Stepwise edits to a nanobody against an archaeal MIP18 family-like domain-containing protein

The target is a MIP18 family-like domain-containing protein from Archaea.

Target sequence: MNKKQLTRKIAKIIGNWKDVHDDKVFFERDYVKKIEVDPSGTVFLTIKPSRPHCPCCLLNLKKLSKKLRSNKQIHSVNFTIIDVPEPHRWMQILND

Starting nanobody sequence: QVQLQESGGGLVQAGGSLRLSCAASGRTASRFDMGWFRQAPGKEREFVATVSHDGGSTVYADFVKGRFTLSRDNAKNMVYLQMNSLKPEDTAVYYCGARYPYITDYGADSYEYWGQGTQVTVSS

A model of the two together, with the target as the first chain:
């Protein structure tokens, strides 16, 4: 699977990922700001969580990362979190 | 799920105009980036134009050179391609496509949903 086909598959998974606070998927809520995949199979995601202080949102992103890593072409997932009070804490938990 | 239906194709003389329409349906149709591609016999699907989901960004292939105008009406879930100054080399099946907005590539491989296509034939 080439980089473009992999990026499309990743965008579909992330866009259809369910929010924890309602029955909507991420695509309906504009939470995903950017997706990039490098040649090594590292996925870079820029995400605005639905609620900036919610542990459930953080856990849900960890589950999303695990789902993505189940694809053997994906070696790692790197989150950039925006619009939360302490984004580095989120990223420490999400980014190994 | 998004379903796409093109219309407005037909036969036109060189120098003429056509307006293609793409009707998008589905719960999330307004959230997709939308594009037009074309395919002549024996060729790969070729990028024509794309518009972002919010209508704020429009990109055209170099061969368009101001002859085509892409517009979007999210209230009606419609995308329009106004084609002016048509040339015989514009003859192709024109396809409407939808893709997730997080992608920066313009190739057909980035598009998730497609219409069935509408034939445009430009006679000399």
């Amino acid at each position: 699977m080439n980089k473009k086909q992999l990026t499309r598959k990743i965008a579909k998974i992330i866009g259809n990922w369910k929010d924890v606070h309602d029955d909507k998927v991420f695509f309906e809520r504009d939470y995903v700001k950017k997706i990039e995949v490098d040649p090594s199979g590292t996925v870079f995601l820029t995400i605005k969580p639905s609620r900036p202080h919610c542990p459930c949102c953080l856990l849900n992103l960890k589950k999303l990362s695990k789902k993505l890593r189940s694809n053997k072409q994906i070696h790692s997932v790197n989150f950039t979190i925006i619009d939360v009070p302490e984004p580095h804490r989120w990223m420490q938990i999400l980014n190994d | 799920q998004v379903q796409l239906q093109e219309s407005g194709g037909g036969l036109v003389q060189a120098g003429g105009s056509l307006r293609l329409s793409c009707a998008a349906s589905g719960r999330t149709a307004s959230r997709f980036d939308m594009g037009w591609f074309r395919q002549a016999p024996g060729k790969e699907r070729e990028f024509v134009a794309t518009v972002s989901h919010d209508g704020g960004s429009t990109v055209y292939a170099d061969f368009v050179k101001g002859r085509f105008t892409l517009s979007r009406d999210n209230a009606k879930n419609m995308v329009y391609l106004q084609m002016n100054s048509l040339k015989p080399e514009d003859t192709a099946v024109y396809y409407c496509g939808a893709r997730y907005p997080y992608i920066t590539d313009y190739g057909a491989d980035s598009y998730e949903y497609w219409g069935q296509g509408t034939q445009v034939t430009v006679s000399s």

The structures described here are modelled, and every change in binding is a prediction rather than a measurement. Residues are numbered sequentially along each chain as shown.

1. The first edit is S110T, in CDR3 of the binder. S110 makes only slight contact with the target's R8. Here is what S110T does to this binder: it is predicted to raise affinity. T110 now rests against K4 of the target. Nearby, the binder's Y102 gains contact with K34 and pairs backbone to backbone with I35, and I103 reaches T7. The likely reason is the extra methyl group of threonine, which gives the side chain more surface to bury while keeping its hydroxyl. The edit is carried forward, and S110T defines the new working design.

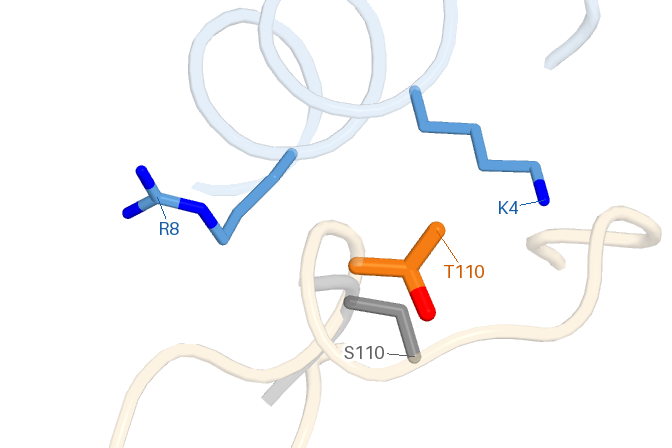
Close-up of S110T with the target's K4 and R8; the old side chain is gray, the new one orange and the target residues blue. Dashes in these pictures mark polar contacts in a single prediction; the text follows the consensus of the predictions, so the two can differ.

2. The next design carries F32W, in CDR1. F32 of the binder lies against the target's F27, one aromatic ring meeting another. The F32W variant's affinity for the target is predicted to decrease. W32 still meets F27 but adds no other target residue. Elsewhere, E112 gains contact with R8, while D109 loses its H-bond to N2 and its contact with Q5. Tryptophan is bulkier than phenylalanine, and the extra size probably costs more in the surrounding fit than it returns at F27. The edit is dropped.

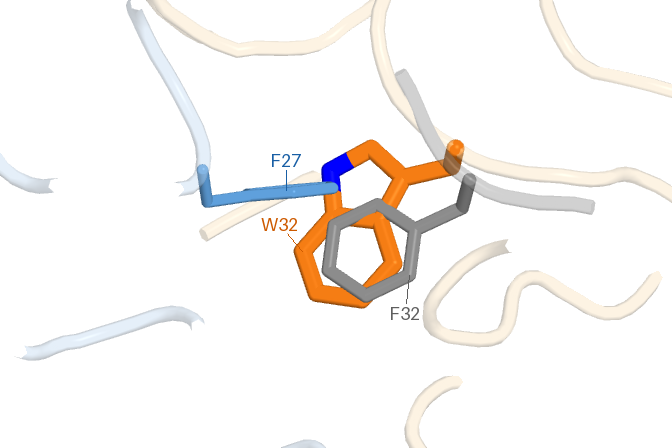
Close-up of F32W with the target's F27.

3. Three CDR3 edits come together: Y102W, G107N and D109R. Y102 H-bonds to the target's D30, lies along V32, K33 and K34, and pairs through its backbone with I35. G107 only grazes K4. D109 H-bonds to N2, touches Q5 and makes a backbone H-bond to R8. The triple variant's engagement with the target likely fades. W102 shifts toward A11, G15, F27, V32 and I35, and its side chain H-bonds to the backbone of V32, but the link to D30 and the backbone pairing with I35 are gone. N107 gains contact with K4, whereas R109 keeps only the backbone H-bond to R8. The lost polar contacts may explain the result, though the edits cannot be separated. None is kept.

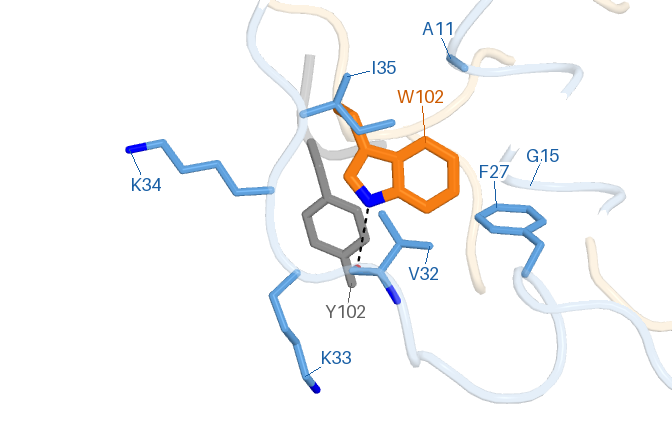
Close-up of Y102W with the target's A11, G15, F27, V32, K33, K34 and I35.

4. D105F replaces an acid in CDR3 with an aromatic residue. D105 sits against the target's K4, where its negative charge faces a positive one. Here is what D105F does to this binder: it is predicted to leave affinity about unchanged. F105 spreads over K3, K4 and T7. An aromatic ring can sit favorably beside lysine, so the broader contact plausibly makes up for the missing charge. With no predicted gain, the working design stays as it was, with D105 in place.

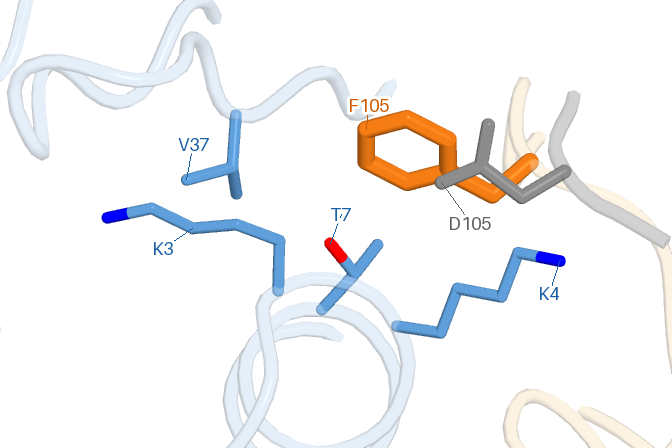
Close-up of D105F with the target's K3, K4, T7 and V37.

5. I103N, also in CDR3, exchanges a greasy side chain for a polar one. I103 touches T7 and A11 on the target. The I103N variant's affinity for the target is predicted to be roughly maintained. N103 keeps T7, loses A11, and H-bonds through its side chain to the backbone of K4. Around it, R31 forms a salt bridge with D30, while Y102 gives up its backbone pairing with I35 and D109 loses N2 and Q5. The new polar contacts probably offset the lost ones. The edit is not carried forward.

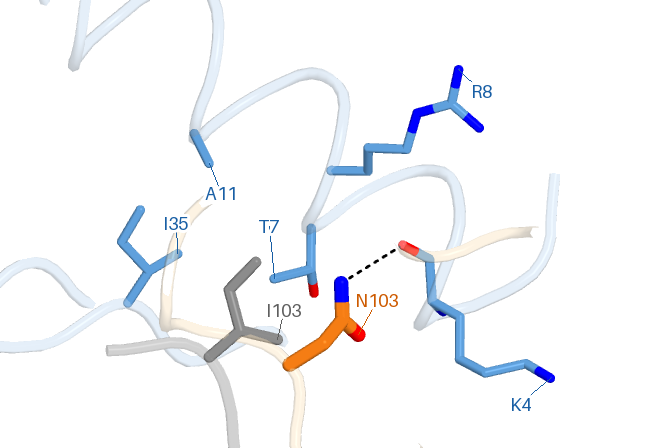
Close-up of I103N with the target's K4, T7, R8, A11 and I35.

6. This design combines R31K in CDR1 with Y100D and Y106W in CDR3. R31 lies against F27 and E28 of the target, and its side chain H-bonds to the backbone of E28. Y100 covers A11, K12 and F27 and H-bonds to N16. Y106 has no steady contact with the target. The triple variant's engagement with the target likely fades, and by a large margin. The model no longer places the binder reliably, so no new contacts can be described. Y100D swaps a large aromatic ring for a small charged group beside F27, which makes it a plausible contributor, but the bundle does not isolate it. All three edits are dropped.

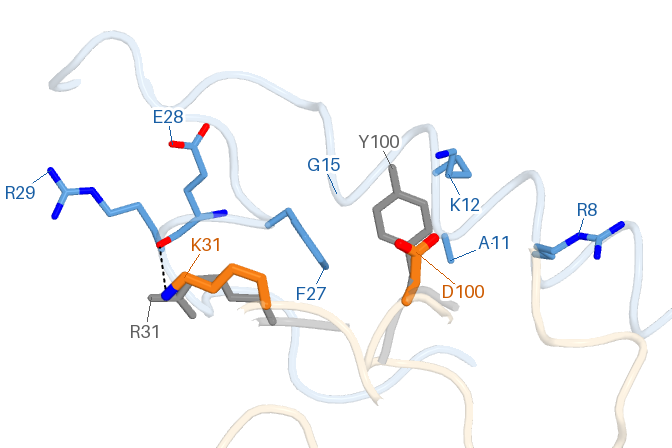
Close-up of Y100D and R31K with the target's R8, A11, K12, G15, F27, E28 and R29.

7. F32Y, Y102G and T110D are made together. F32 meets the target's F27. Y102 H-bonds to D30, covers V32, K33 and K34, and pairs by its backbone with I35. T110 leans on K4. Here is what the three edits do to this binder: they are predicted to lower affinity severely. The bound arrangement cannot be modelled with confidence, so the fate of each contact is unknown. Glycine has no side chain to replace the tyrosine's, and that loss may matter most, although the trial cannot show it. The working design is unchanged.

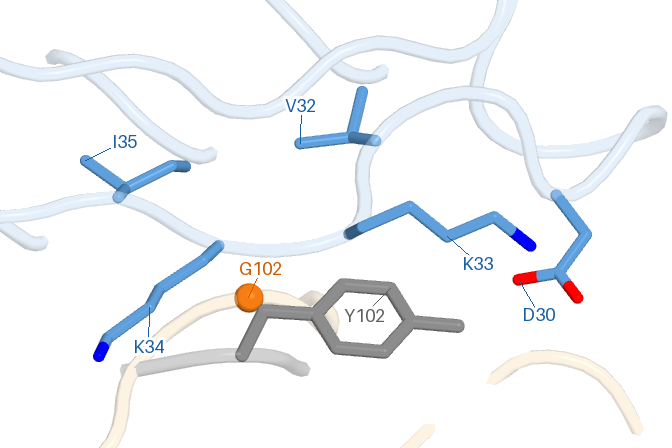
Close-up of Y102G with the target's D30, V32, K33, K34 and I35.

8. Three CDR3 edits follow: Y100F, Y106W and D109N. Y100 touches A11, K12 and F27 of the target and H-bonds to N16. Y106 has no steady target contact. D109 H-bonds to N2, sits against Q5 and makes a backbone H-bond to R8. The triple variant's affinity for the target is predicted to decrease greatly. Again there is no dependable bound model to read. Phenylalanine keeps the ring of tyrosine but lacks the hydroxyl, so the H-bond to N16 cannot form. Whether that, the loss of charge at 109 or the larger ring at 106 is responsible remains open. None of the edits is retained.

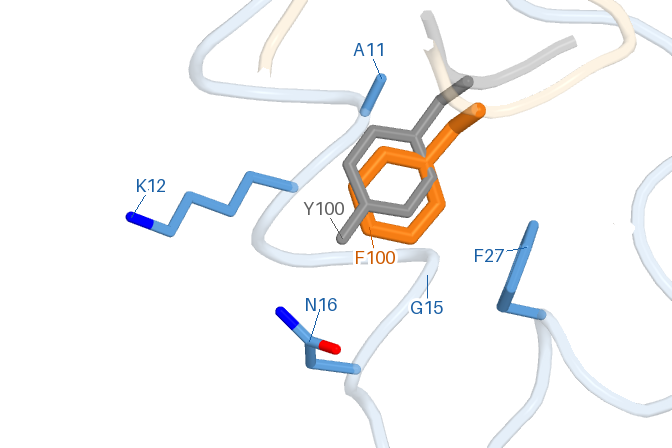
Close-up of Y100F with the target's A11, K12, G15, N16 and F27.

9. Here R31G and F32Q alter CDR1, and Y106R alters CDR3. R31 touches F27 and E28 and H-bonds through its side chain to the backbone of E28. F32 also meets F27, and Y106 lacks a steady target contact. The triple variant's engagement with the target likely fades, once more by a large margin. The model gives no clear view of the new side chains at the interface. R31G and F32Q together remove an extended side chain and an aromatic ring from around F27, a likely but unproven cause. The edits are discarded.

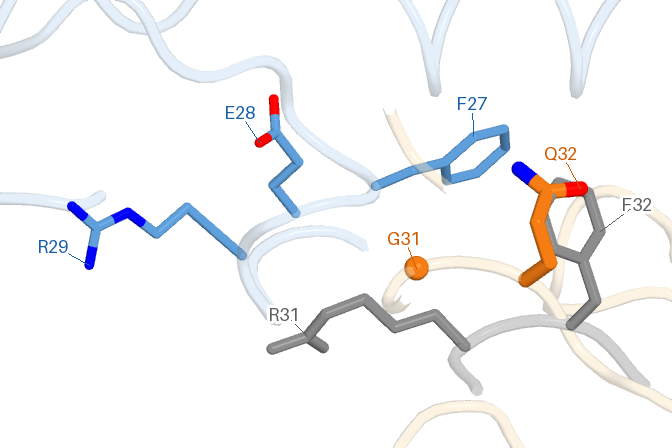
Close-up of R31G and F32Q with the target's F27, E28 and R29.

10. Y102L is a single edit in CDR3. Y102 H-bonds to the target's D30, lies along V32, K33 and K34, and pairs backbone to backbone with I35. Here is what Y102L does to this binder: it is predicted to lower affinity. L102 still touches V32, K33 and I35, but K34, the H-bond to D30 and the backbone pairing are lost. Contacts also slip elsewhere, with D109 leaving N2 and Q5 and T110 leaving K4. Leucine is greasy enough for V32 and I35 but has neither the ring nor the hydroxyl of tyrosine, which probably accounts for the drop. Y102 stays.

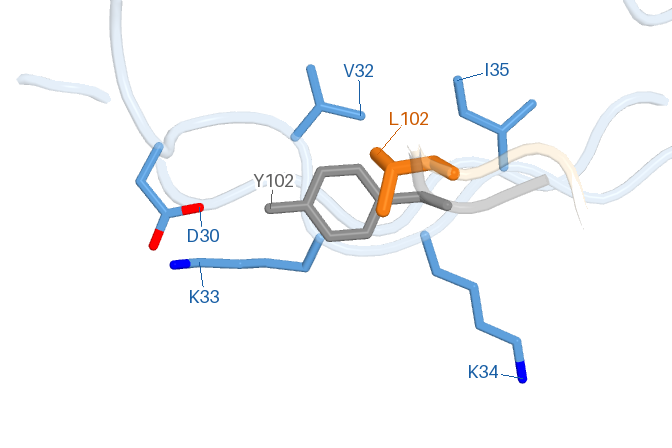
Close-up of Y102L with the target's D30, V32, K33, K34 and I35.

11. R27A and R31L in CDR1 are joined by D109P in CDR3. R27 forms a salt bridge with the target's E28 but also lies close to K24, a like charge. R31 touches F27 and E28 and H-bonds to the backbone of E28. D109 H-bonds to N2, touches Q5 and makes a backbone H-bond to R8. The triple variant's affinity for the target is predicted to increase. A27 has no steady target contact, L31 rests on F27, and P109 touches K4 while keeping the backbone H-bond to R8. The gain comes despite fewer polar contacts. Greasy L31 suits aromatic F27, which may help, but the share of each edit is unknown. All three are carried forward alongside S110T.

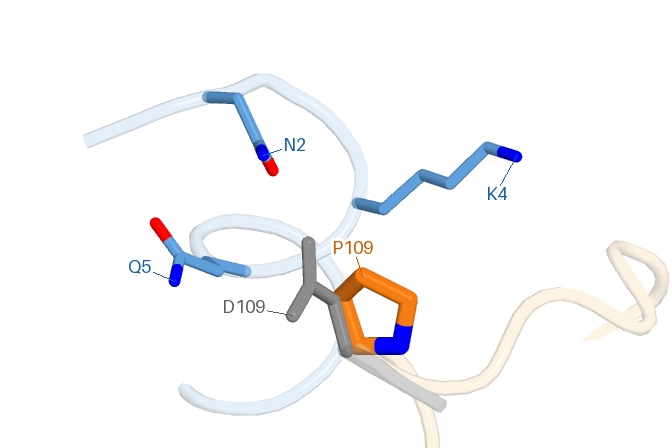
Close-up of D109P with the target's N2, K4 and Q5.

12. D105I returns to the CDR3 acid. In the working design, D105 touches the target's K4 and forms a salt bridge with it. The D105I variant's engagement with the target likely fades, and strongly. No reliable bound model emerges. Isoleucine has neither a charge to pair with K4 nor an aromatic ring, the feature that may have let phenylalanine stand in here on the earlier working design. D105 is kept.

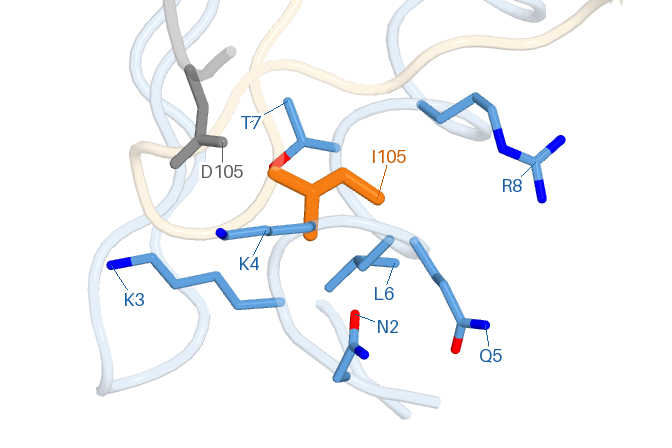
Close-up of D105I, laid onto the earlier design's pose, with the target's N2, K3, K4, Q5, L6, T7 and R8.

13. E112W changes an acid near the end of CDR3. E112 forms salt bridges with both R8 and K12 of the target and lies against K12. Here is what E112W does to this binder: it is predicted to lower affinity drastically. The interface can no longer be modelled with confidence. Tryptophan is large and uncharged, so it cannot replace the salt bridges to two positive residues, which is the probable reason. The working design keeps E112.

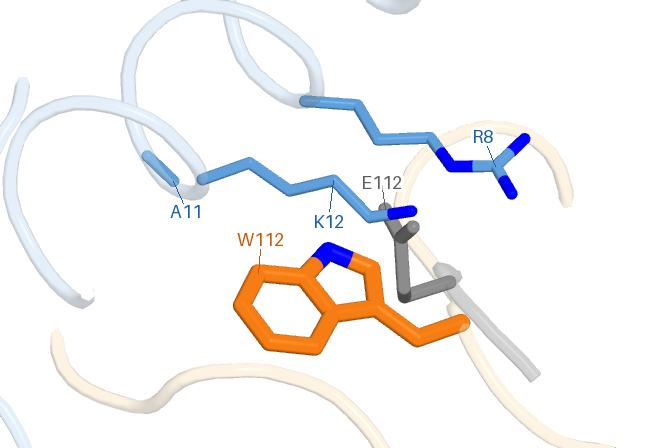
Close-up of E112W with the target's R8, A11 and K12.

14. F32E places an acid in CDR1 where the binder's F32 meets the target's F27. The F32E variant's affinity for the target is predicted to decrease by a wide margin. The model does not settle on a dependable bound arrangement. A charged side chain is a poor partner for an aromatic ring, and the target's own acid E28 lies next to F27 in sequence, so the exchange is probably unfavorable on both counts. F32 remains.

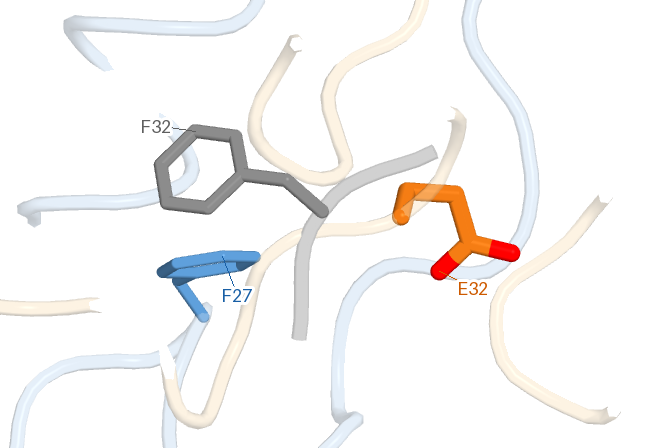
Close-up of F32E, laid onto the earlier design's pose, with the target's F27.

15. E112D keeps the negative charge but shortens the side chain. E112 bridges the target's R8 and K12. The E112D variant's engagement with the target likely fades. D112 retains the salt bridge with R8 and loses K12 altogether. Y102 also changes, gaining an H-bond to D30 while losing contact with A11 and I35. Aspartate is one carbon shorter than glutamate, and the shorter reach likely explains why only one of the two basic residues is held. The edit is dropped.

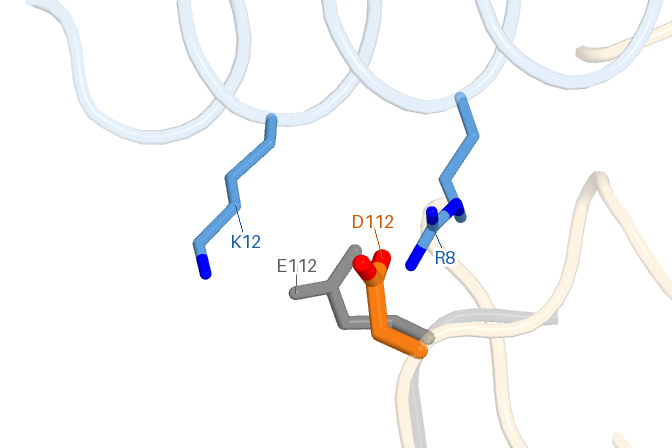
Close-up of E112D with the target's R8 and K12.

16. Y100V tests the CDR3 tyrosine by itself. Y100 lies against A11, K12 and F27 of the target and H-bonds to N16. Here is what Y100V does to this binder: it is predicted to lower affinity by a large amount. No trustworthy bound model is available. Valine is much smaller and has no hydroxyl, so it can neither cover the same surface nor H-bond to N16, which probably explains the fall. Y100 is retained.

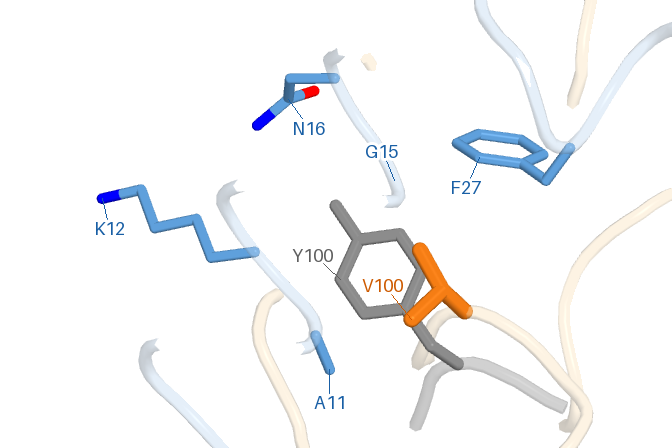
Close-up of Y100V with the target's A11, K12, G15, N16 and F27.

17. T28E and L31I in CDR1 are combined with Y102R in CDR3. The binder's T28 makes light contact with the target's F27 and E28, and L31 rests on F27. In this working design Y102 touches A11, F27, V32, K34 and I35, H-bonds through its side chain to the backbone of A11 and G15, and pairs by its backbone with I35. The triple variant's affinity for the target is predicted to decrease. The binder's new E28 faces the target's E28, acid against acid, and I31 only brushes F27. R102 forms a salt bridge with D30 but also sits near K33, a like charge, and loses A11 and F27. F32 no longer meets F27, and Y100 loses its H-bond to N16. The like charges probably hurt, though the edits cannot be ranked. None is kept.

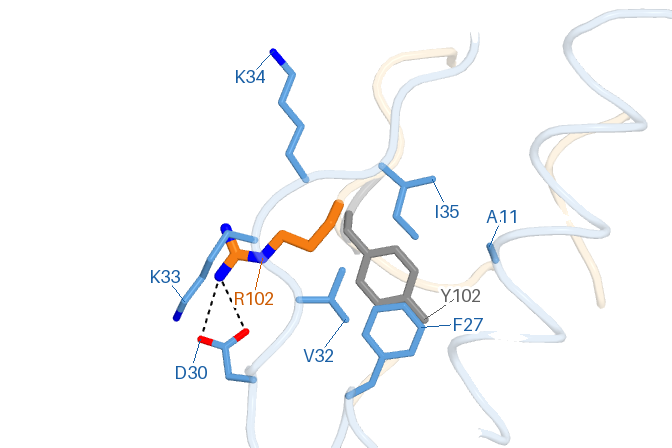
Close-up of Y102R with the target's A11, F27, D30, V32, K33, K34 and I35.

18. G107S adds a small polar side chain in CDR3. G107 makes only faint contact with the target's K4. The G107S variant's engagement with the target likely intensifies. S107 now H-bonds to K4. Glycine has no side chain with which to do this, so the added hydroxyl is the probable source of the gain. The edit is carried forward.

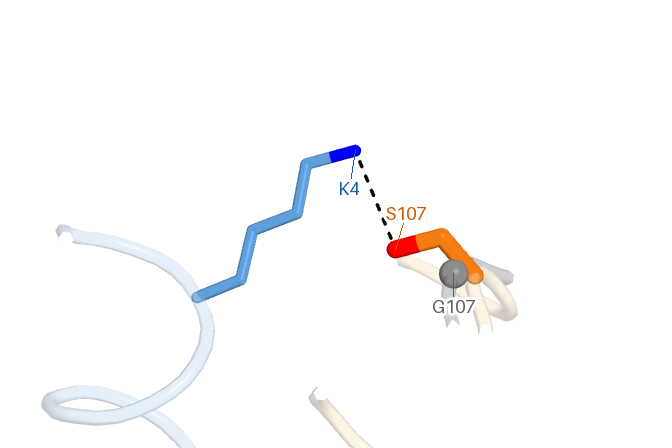
Close-up of G107S with the target's K4.

The best design overall is this last one, which carries R27A, R31L, G107S, D109P and S110T. Its predicted affinity is far higher than that of the starting nanobody, and its interface is modelled with confidence.

Final nanobody sequence: QVQLQESGGGLVQAGGSLRLSCAASGATASLFDMGWFRQAPGKEREFVATVSHDGGSTVYADFVKGRFTLSRDNAKNMVYLQMNSLKPEDTAVYYCGARYPYITDYSAPTYEYWGQGTQVTVSS

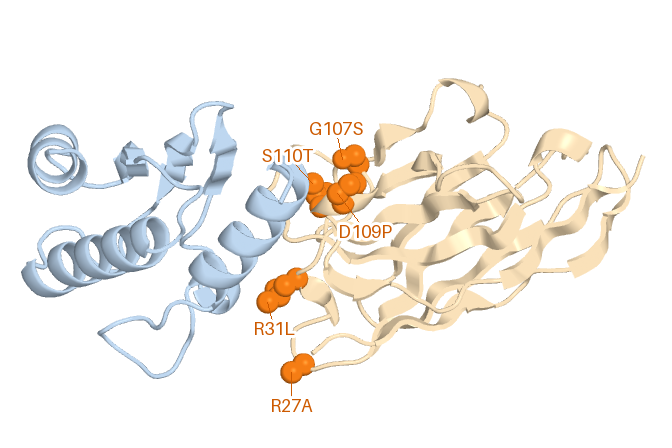
The whole final complex, with the target in pale blue, the binder in pale orange and the side chains that differ from the start as orange spheres.

What this target wants, according to the predictions, is a CDR3 that supplies aromatic rings, well-placed acids and small polar groups, supported by a greasy patch in CDR1.

Position 100 favors tyrosine, which covers A11, K12 and F27 and H-bonds to N16. Valine alone is predicted to cost a great deal, while phenylalanine and aspartate fail only in company, so the value of the hydroxyl is not settled. Position 102 also favors tyrosine, set against A11, F27 and the stretch from V32 to I35. Leucine alone is predicted to be weaker, and tryptophan, glycine and arginine appear only in weaker combinations.

The target's basic residues call for acids of the right length. Position 112 favors glutamate, which reaches both R8 and K12; aspartate holds only R8, and tryptophan is much worse. At 105, aspartate pairs with K4. Phenylalanine is about as good on an earlier working design, but isoleucine is strongly disfavored on a later one. Around K4, serine at 107 and threonine at 110 are each favored on their own evidence. Proline at 109 is favored only as part of a combination.

F27 wants greasy company. Phenylalanine suits position 32, where tryptophan is weaker and glutamate far weaker. Leucine at 31 and alanine at 27 arrive in a favorable combination, so their separate worth is uncertain. Position 103 is more tolerant, with isoleucine and asparagine predicted to be about equal.

The predictions advise against trimming the two tyrosines, placing an acid against F27, or removing the acid that faces R8 and K12. An acid at position 28, close to the target's E28, also looks unwise, though it is tried only alongside other edits. Position 106 has no steady target contact, and its edits occur only in failing combinations, so nothing firm can be said about it.